# Tuning an antibody against the heme-binding domain of maize nitrate reductase

Target, the cytochrome b5 heme-binding domain of Zea mays nitrate reductase [NADH] 1: GKEFTMSEVRKHASQESAWIVVHGHVYDCTKFLKDHPGGADSILINAGTDCTEEFDAIHSDKAKALLDTYRIGELI

Starting antibody Fv: VH: QVQLVQSGAEVKKPGASVKVSCKASGYTITFHFMHWVRQAPGQGLEWMGYIYPRRGKTKYNEKFKGKATMTSDTSASTAYMELSSLRSDDTAVYYCARQALGGNYLDYWGQGTTVTVSS VL: DIVMTQSPSTLSASVGDRVTITCKASQSIKDYLAWYQQKPGKAPKLLISDASSLASGVPSRFSGSGSGTEFTLTISSLQPDDFATYFCQQSYDTPRTFGQGTKLEIK

Co-folded model of the target and the binder:
């Protein structure tokens, strides 16, 4: 799959382009912002970062499966 | 049991500042947005903004930008809100309120801190 | 800003009555609507999240309904403890906004 650096991920920290890293996987959550149960701010506050700890503290395995539909690549 | 305990009432003169504290117990504050809500005498509730303690990031209602500064100290389990350049129309009760994990509603509220600004 | 308009502003009712309070949003907020109860001198208390989900410990006589722009809070049989002010809040967009409140008084 496609590979990204954290330097590239950090560029995607806005409402127009919001990426997160969870367990080494990179996700483009831009289209999910308005549909996220915790609201767009929960994603946007973490956009451009590795939020593995936040995700594990909040989300279930069901939420993880949904997140996988937004995966765009891997962190290197 | 989750509890938010706020600092005591304050009486201030115009031009002063005040810092309200909100000490949390019964949970770890790191991953919960902490919101601040004000209620002027005889008025409704007005959302002021929040802080996300893990990253120290804030979002303010535009009305309160430059007036309010929200911070937190995770090791002390405490959130703070400072109001600067106080005016008489800053007289209100100020509440802290925790956002639920996985939701966007405010599930626990502090008891409120009355700030009175008078000449 | 999304404007939340509650009606009525004041409601007089007796113990045992069924009451309905409405909240209208100036644009669709989907189901991102919460209801809070506030008694004089006290902090607000969460009653309903996500338009219709009853919060833990809240009596089943409280219910919420609606989506989009129109929402209702219903108390099926008023008890003395229910005389308070009720606020809706949208969390769909920033700034989060409250309705102006509905004061429920004993008649």
């Amino acid at each position: 799959g496609k590979e990204f650096t954290m330097s590239e991920v950090r560029k995607h920290a806005s409402q127009e382009s919001a990426w997160i890293v969870v367990h080494g996987h990179v996700y483009d959550c831009t289209k999910f912002l308005k549909d996220h149960p915790g609201g767009a701010d929960s994603i946007l506050i973490n956009a451009g970062t590795d939020c593995t700890e936040e995700f594990d503290a909040i989300h279930s395995d069901k939420a993880k499966a949904l997140l996988d539909t937004y995966r765009i690549g891997e962190l290197i | 049991q989750v509890q938010l305990v706020q600092s005591g009432a304050e009486v201030k003169k115009p031009g002063a500042s005040v810092k309200v504290s909100c000490k949390a117990s019964g949970y770890t504050i790191t991953f919960h947005f902490m919101h601040w809500v004000r209620q002027a005498p005889g008025q409704g509730l007005e959302w002021m903004g929040y802080i996300y303690p893990r990253r120290g990031k804030t979002k303010y209602n535009e009305k309160f930008k430059g007036k309010a500064t929200m911070t937190s100290d995770t090791s002390a389990s405490t959130a703070y809100m400072e109001l600067s350049s106080l005016r008489s129309d800053d007289t209100a009760v100020y509440y802290c309120a925790r956002q639920a994990l996985g939701g966007n509603y405010l599930d626990y509220w502090g008891q409120g801190t009355t700030v009175t600004v008078s000449s | 800003d999304i404007v939340m308009t509650q009606s009525p502003s004041t409601l007089s009712a007796s113990v045992g009555d069924r009451v309905t309070i409405t909240c209208k949003a100036s644009q669709s907020i989907k189901d991102y609507l919460a209801w809070y109860q506030q008694k004089p001198g006290k902090a607000p208390k969460l009653l309903i999240s996500d338009a219709s989900s009853l919060a833990s410990g809240v009596p089943s006589r409280f219910s919420g309904s609606g989506s989009g722009t129109e929402f209702t809070l219903t108390i099926s049989s008023l008890q003395p403890d229910d005389f308070a002010t009720y606020f809706c809040q949208q969390s769909y967009d920033t700034p989060r906004t409250f309705g102006q409140g509905t004061k429920l008084e004993i008649k």

The target site was largely acidic. It included a helical stretch bearing E53, E54, A57 and I58, another bearing D41, S42, I45 and N46, and the H36–G39 loop just after K34 and D35.

Binder residues are marked HC (heavy chain) or LC (light chain), and unmarked residues belong to the target. Numbering is sequential along each chain. All structures were modeled, so every effect on binding is a prediction rather than a measurement.

## CDR-H2 and the acidic helices

Round 1 introduced HC R54→K / LC S53→N, and predicted binding was essentially unchanged. HC R54 had formed salt bridges with E53 and E54, whereas lysine bridged only to E53. LC 53 made no lasting contact in either form. The starting design remained the parent sequence, the best so far and the base for further mutations.

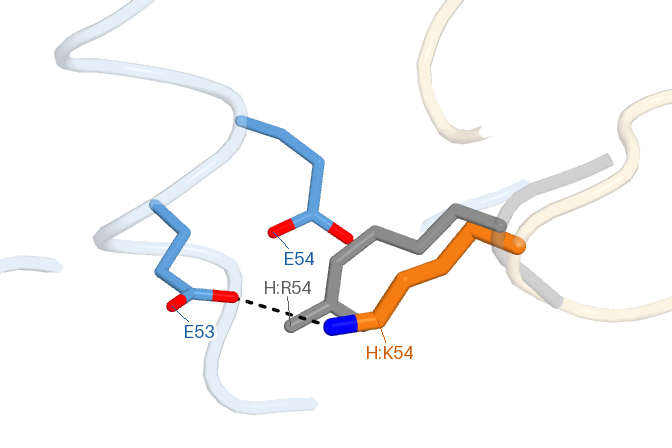
HC R54→K beside E53 and E54, with the old side chain gray, the new one orange and target residues blue. These views use one predicted model apiece and draw its polar contacts as dashes; a bond that most other predictions lack is treated as absent in the text.

In round 2, HC R54→D / LC Y92→T was predicted to impair binding severely. LC Y92 had only grazed K34, while HC R54 had paired with the glutamates. The variant could not be placed reliably, but repulsion between aspartate and those glutamates was a plausible cause.

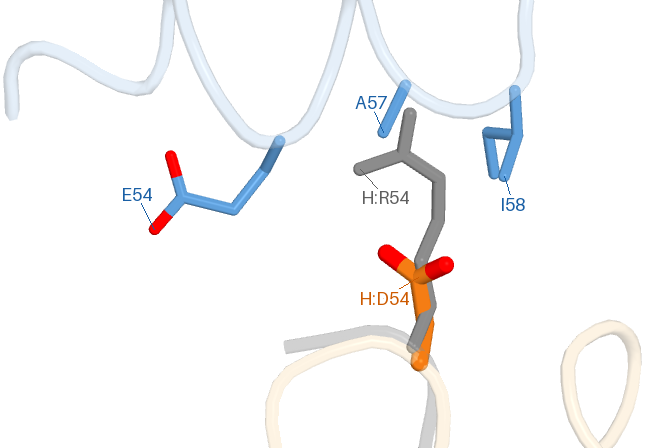
HC R54→D with E54, A57 and I58, the old binder superimposed on the new pose.

Round 3, HC R54→H / LC K30→R, made the antibody less likely to bind, by the model. Both original residues had formed salt bridges, LC K30 with D35, and the new arrangement was too uncertain to read. Histidine is mostly uncharged at neutral pH, so it may have suited the glutamates poorly.

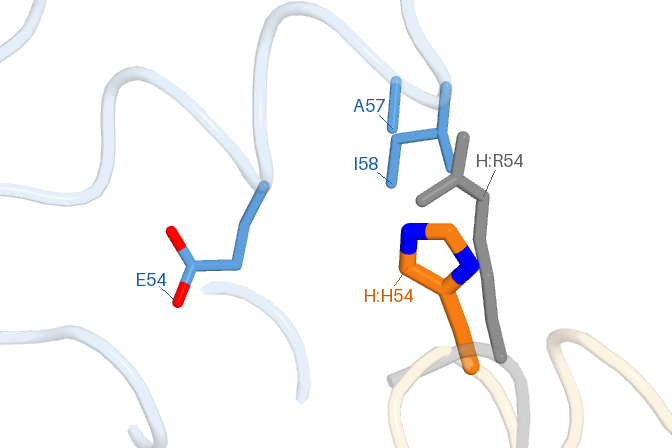
HC R54→H with E54, A57 and I58, the old binder overlaid on the new pose.

HC F31→Y / HC K59→I, in round 4, was predicted to impair binding. HC F31 had rested against E53 and E54, and HC K59 had bridged to D41. No dependable structure emerged, though isoleucine's inability to form a salt bridge offered one explanation.

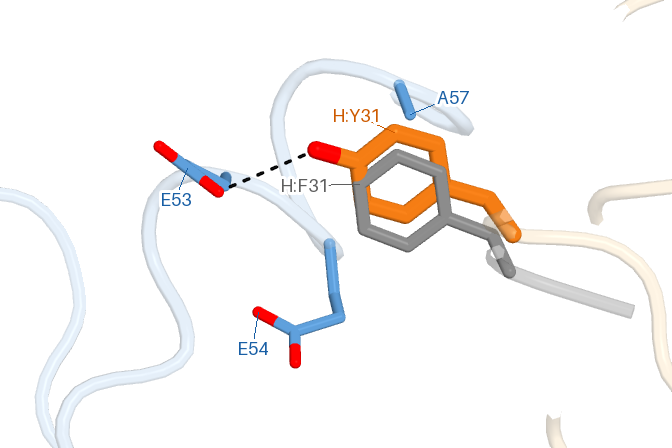
HC F31→Y beside E53, E54 and A57.

## CDR-H3 and CDR-L1 at the target loop

With HC G102→D / HC G103→R, round 5 was predicted to improve binding, and this became the parent sequence. Both glycines had only skimmed the target. HC D102 now hydrogen-bonded to H36 and lay against I58, while HC R103 still only brushed P37 and G38. Replacing glycines may also have stiffened CDR-H3, but the round did not separate the two mutations.

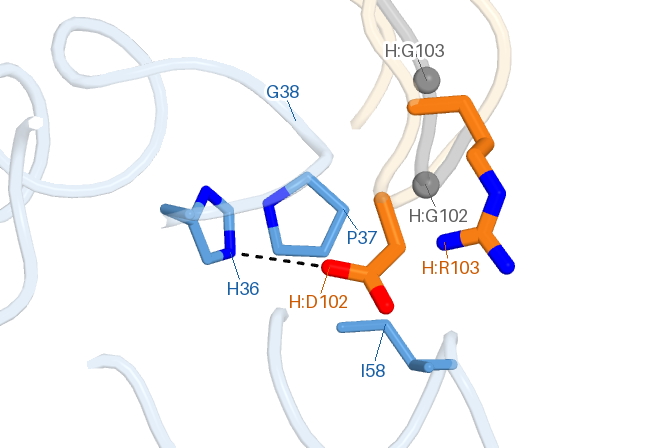
HC G102→D / HC G103→R with H36, P37, G38 and I58.

Round 6 tested LC Y32→F alone. The antibody was more likely to bind, by the model, and the mutation was kept. Removing the hydroxyl traded hydrogen bonds to the backbone of K34 and H36 for glancing contact with those residues and G39. Elsewhere, HC F33 settled against D41. The contacts did not clearly explain the gain, although a hydrogen bond does not always repay the cost of stripping water from its partners.

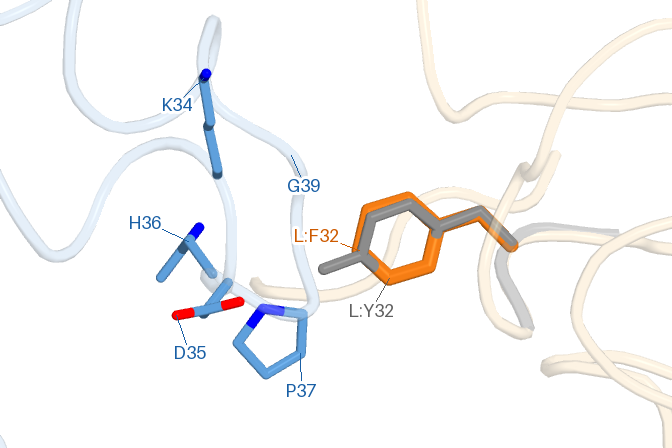
LC Y32→F with K34, D35, H36, P37 and G39.

## The heavy-chain loops and their neighbors

Round 7 paired HC R54→H / LC S53→T and was predicted to impair binding. Histidine touched and hydrogen-bonded to E54, but the salt bridges to E53 and E54 were gone, as were the HC D102 contacts with H36 and I58. Since LC 53 still did not engage the target, lost charge was the likelier cause.

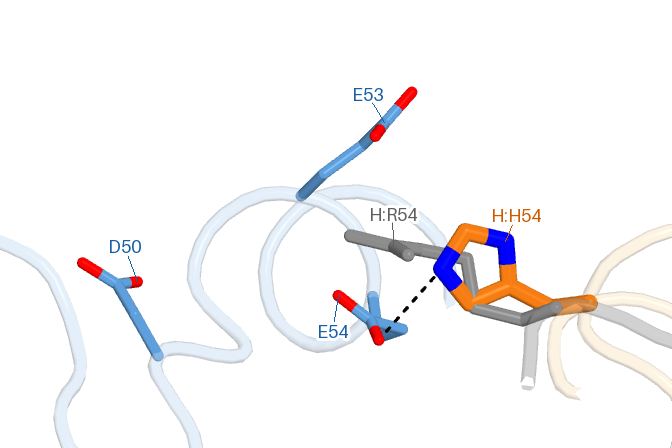
HC R54→H beside D50, E53 and E54.

In round 8, HC T58→A / HC A100→I was predicted to improve binding, and both mutations entered the parent sequence. Neither position held a consistent target contact before or after. However, HC Y52 gained packing and a hydrogen bond with N46, and the HC L101 backbone bonded to S42, while HC D102 lost its bond to H36. The benefit was probably indirect, through loop shape.

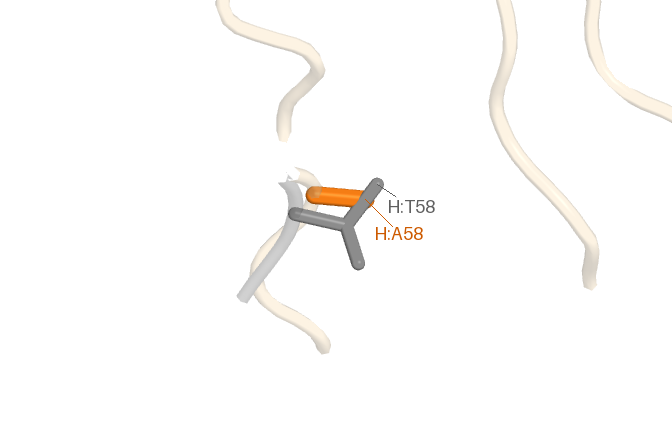
HC T58→A, with no target residue near enough to draw.

HC Q99→T / HC R103→L left the round 9 variant far less likely to bind, by the model. The shorter threonine lost glutamine's hydrogen bond to the G38 backbone, and leucine lost arginine's faint contact with P37 and G38. The bond from HC Y52 to N46 also disappeared. Either mutation could have shifted the fit.

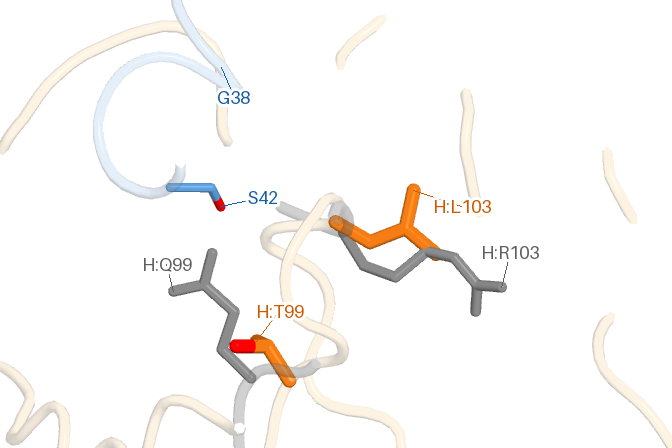
HC Q99→T / HC R103→L with G38 and S42.

Round 10 made the reversion HC D102→G, with no appreciable change in predicted binding. Aspartate's backbone bond with G38 and contact with I58 gave way to a backbone bond from glycine to S42. The parent sequence kept HC D102, but it appeared dispensable here, hinting that HC R103 had mattered more in round 5.

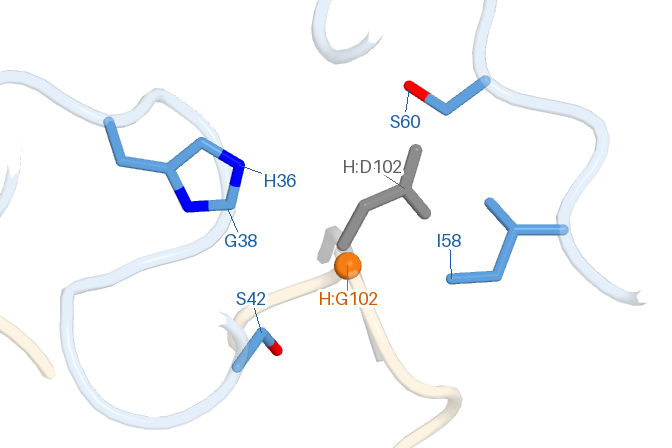
HC D102→G with H36, G38, S42, I58 and S60.

For round 11, HC R54→H / LC R96→F was predicted to impair binding. Histidine again hydrogen-bonded to E54 in place of the salt bridges. LC F96 grazed D41, where arginine had made no regular contact, and HC Y52 let go of N46. Every variant carrying HC H54 had fallen behind despite different partner mutations, which pointed to the histidine.

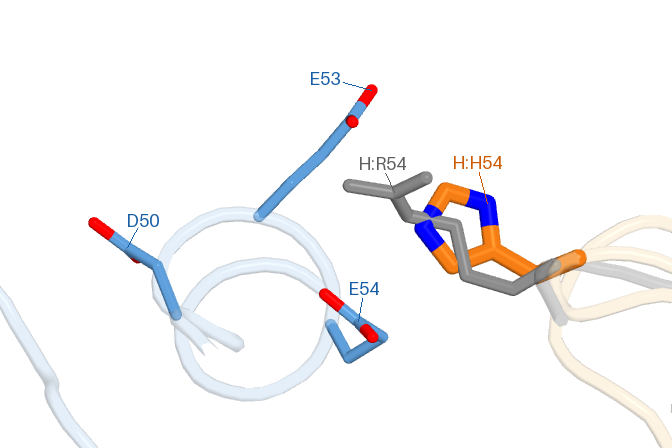
HC R54→H with D50, E53 and E54.

## CDR-H1 and the edges of the site

Round 12 tried HC F31→N alone, and the antibody was about as likely to bind, by the model. Phenylalanine had covered E53, E54 and A57, whereas asparagine lay against E54 only. The ring therefore seemed unnecessary, though the parent sequence retained it.

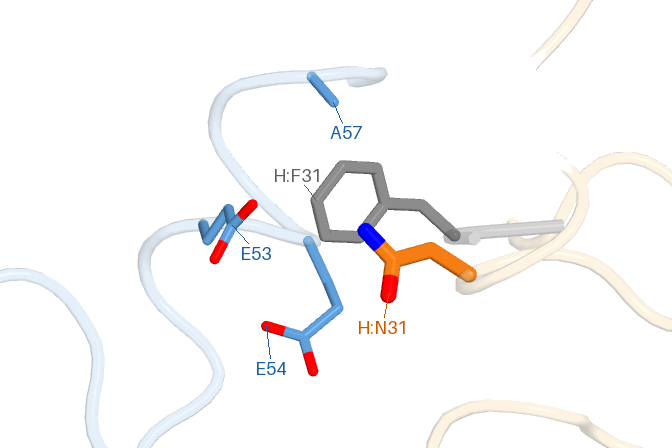
HC F31→N beside E53, E54 and A57.

In round 13, HC R103→P / LC K30→Y was predicted to impair binding greatly. LC K30 had bridged to D35 and hydrogen-bonded to the K34 backbone, and tyrosine did neither. Proline lost the light contact with P37 and G38 and may have distorted CDR-H3. Their separate shares of the damage were unknown.

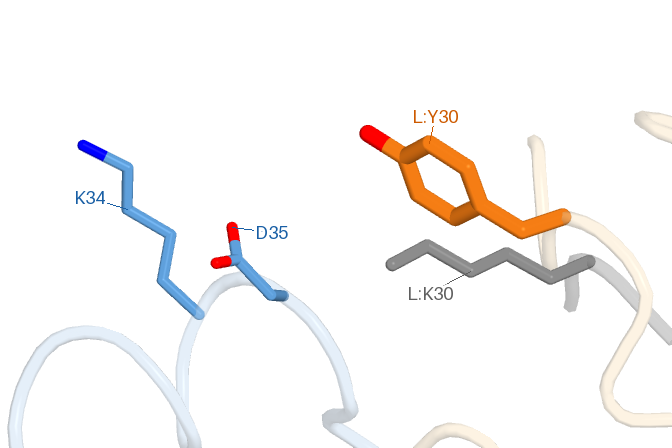
LC K30→Y beside K34 and D35.

Round 14 brought HC F31→E / HC N104→S, making binding much less likely, by the model. Glutamate kept contact with A57 but not with E53 or E54, consistent with repulsion between like charges. Serine preserved the packing against G38 and added a backbone bond with P37. The acid was thus the stronger suspect, though it was not tested alone.

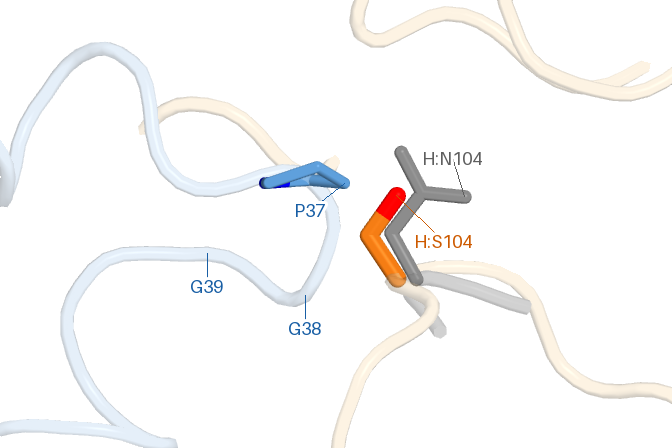
HC N104→S with P37, G38 and G39.

The round 15 combination, HC F31→N / HC R103→Y, was predicted to impair binding. Asparagine again touched only E54, and tyrosine brushed P37 and G38 much as arginine had. Because HC F31→N alone had been neutral, the change at HC 103 was probably responsible, for reasons the contacts did not reveal.

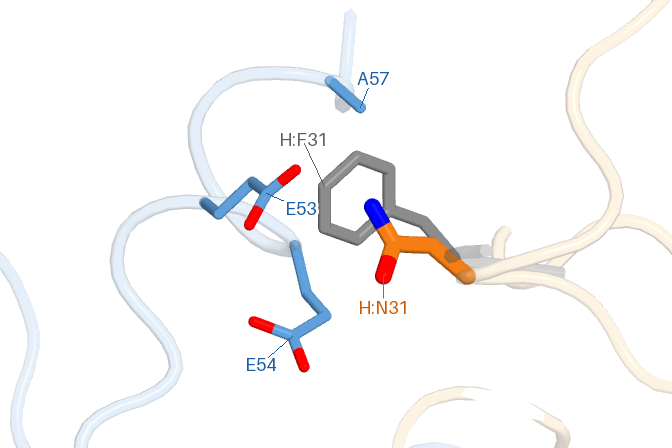
HC F31→N with E53, E54 and A57.

Round 16, HC F31→Y / LC K30→R, left predicted binding about level and was not carried forward. Tyrosine kept the ring's packing and added a hydrogen bond to E53, while arginine reproduced lysine's contacts with K34 and D35. This tolerance suggested that their earlier partners, HC R54→H and HC K59→I, had caused the losses in rounds 3 and 4.

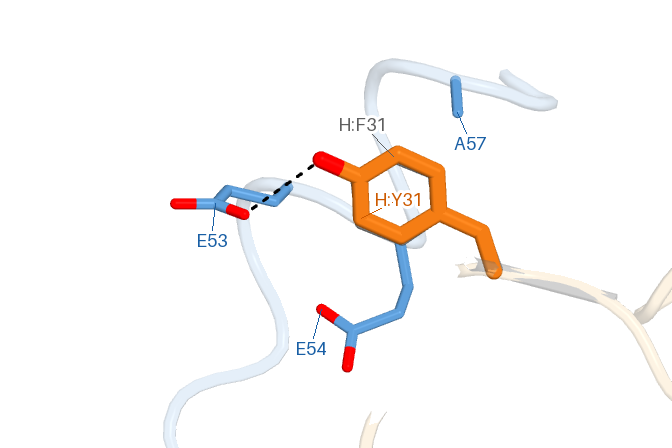
HC F31→Y with E53, E54 and A57.

With HC F31→H / HC Y50→W in round 17, binding was about equally likely, by the model, and the parent sequence stood. Histidine gave up A57 but hydrogen-bonded to E53. Tryptophan kept tyrosine's hydrogen bond and packing with D41 and also reached I45. The added contacts brought no evident net benefit.

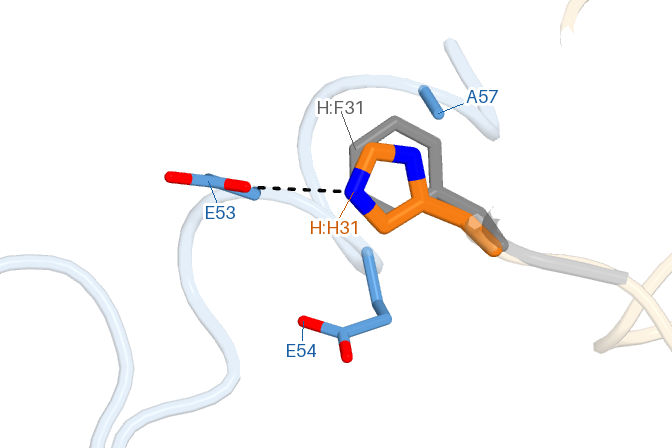
HC F31→H beside E53, E54 and A57.

## The whole interface

The best design was the parent sequence from round 8: VH: QVQLVQSGAEVKKPGASVKVSCKASGYTITFHFMHWVRQAPGQGLEWMGYIYPRRGKAKYNEKFKGKATMTSDTSASTAYMELSSLRSDDTAVYYCARQILDRNYLDYWGQGTTVTVSS VL: DIVMTQSPSTLSASVGDRVTITCKASQSIKDFLAWYQQKPGKAPKLLISDASSLASGVPSRFSGSGSGTEFTLTISSLQPDDFATYFCQQSYDTPRTFGQGTKLEIK

It carried HC T58→A / HC A100→I / HC G102→D / HC G103→R / LC Y32→F. By the model, it was far more likely to bind than the starting antibody, and its interface was predicted with moderate confidence.

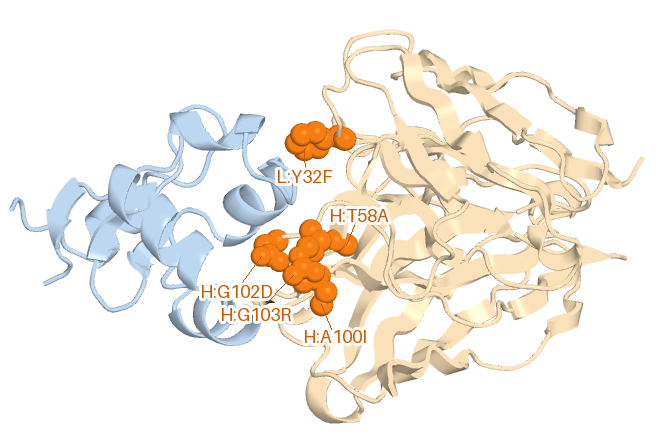
The final complex, with the target pale blue, the binder pale orange and side chains that differ from the start as orange spheres.

The predictions favored positive side chains facing the target's acids: arginine or lysine at HC 54 for the E53/E54 patch and at LC 30 for D35, and lysine at HC 59 for D41. HC R55, never varied, also bridged to E54. Aromatics at HC 33, HC 50 and HC 52 covered the D41–N46 helix, HC L101 lay against S42, E54 and I58, and HC Q99 bonded to the G38 backbone.

They also favored residues with little direct contact: phenylalanine over tyrosine at LC 32, arginine at HC 103, and HC A58 together with HC I100. HC 31 tolerated several neutral side chains, and HC 102 accepted aspartate or glycine.

The changes to avoid, all inferred from paired mutations, were an acid at HC 31 or HC 54, histidine at HC 54, loss of charge at LC 30 or HC 59, and leucine, proline or tyrosine at HC 103.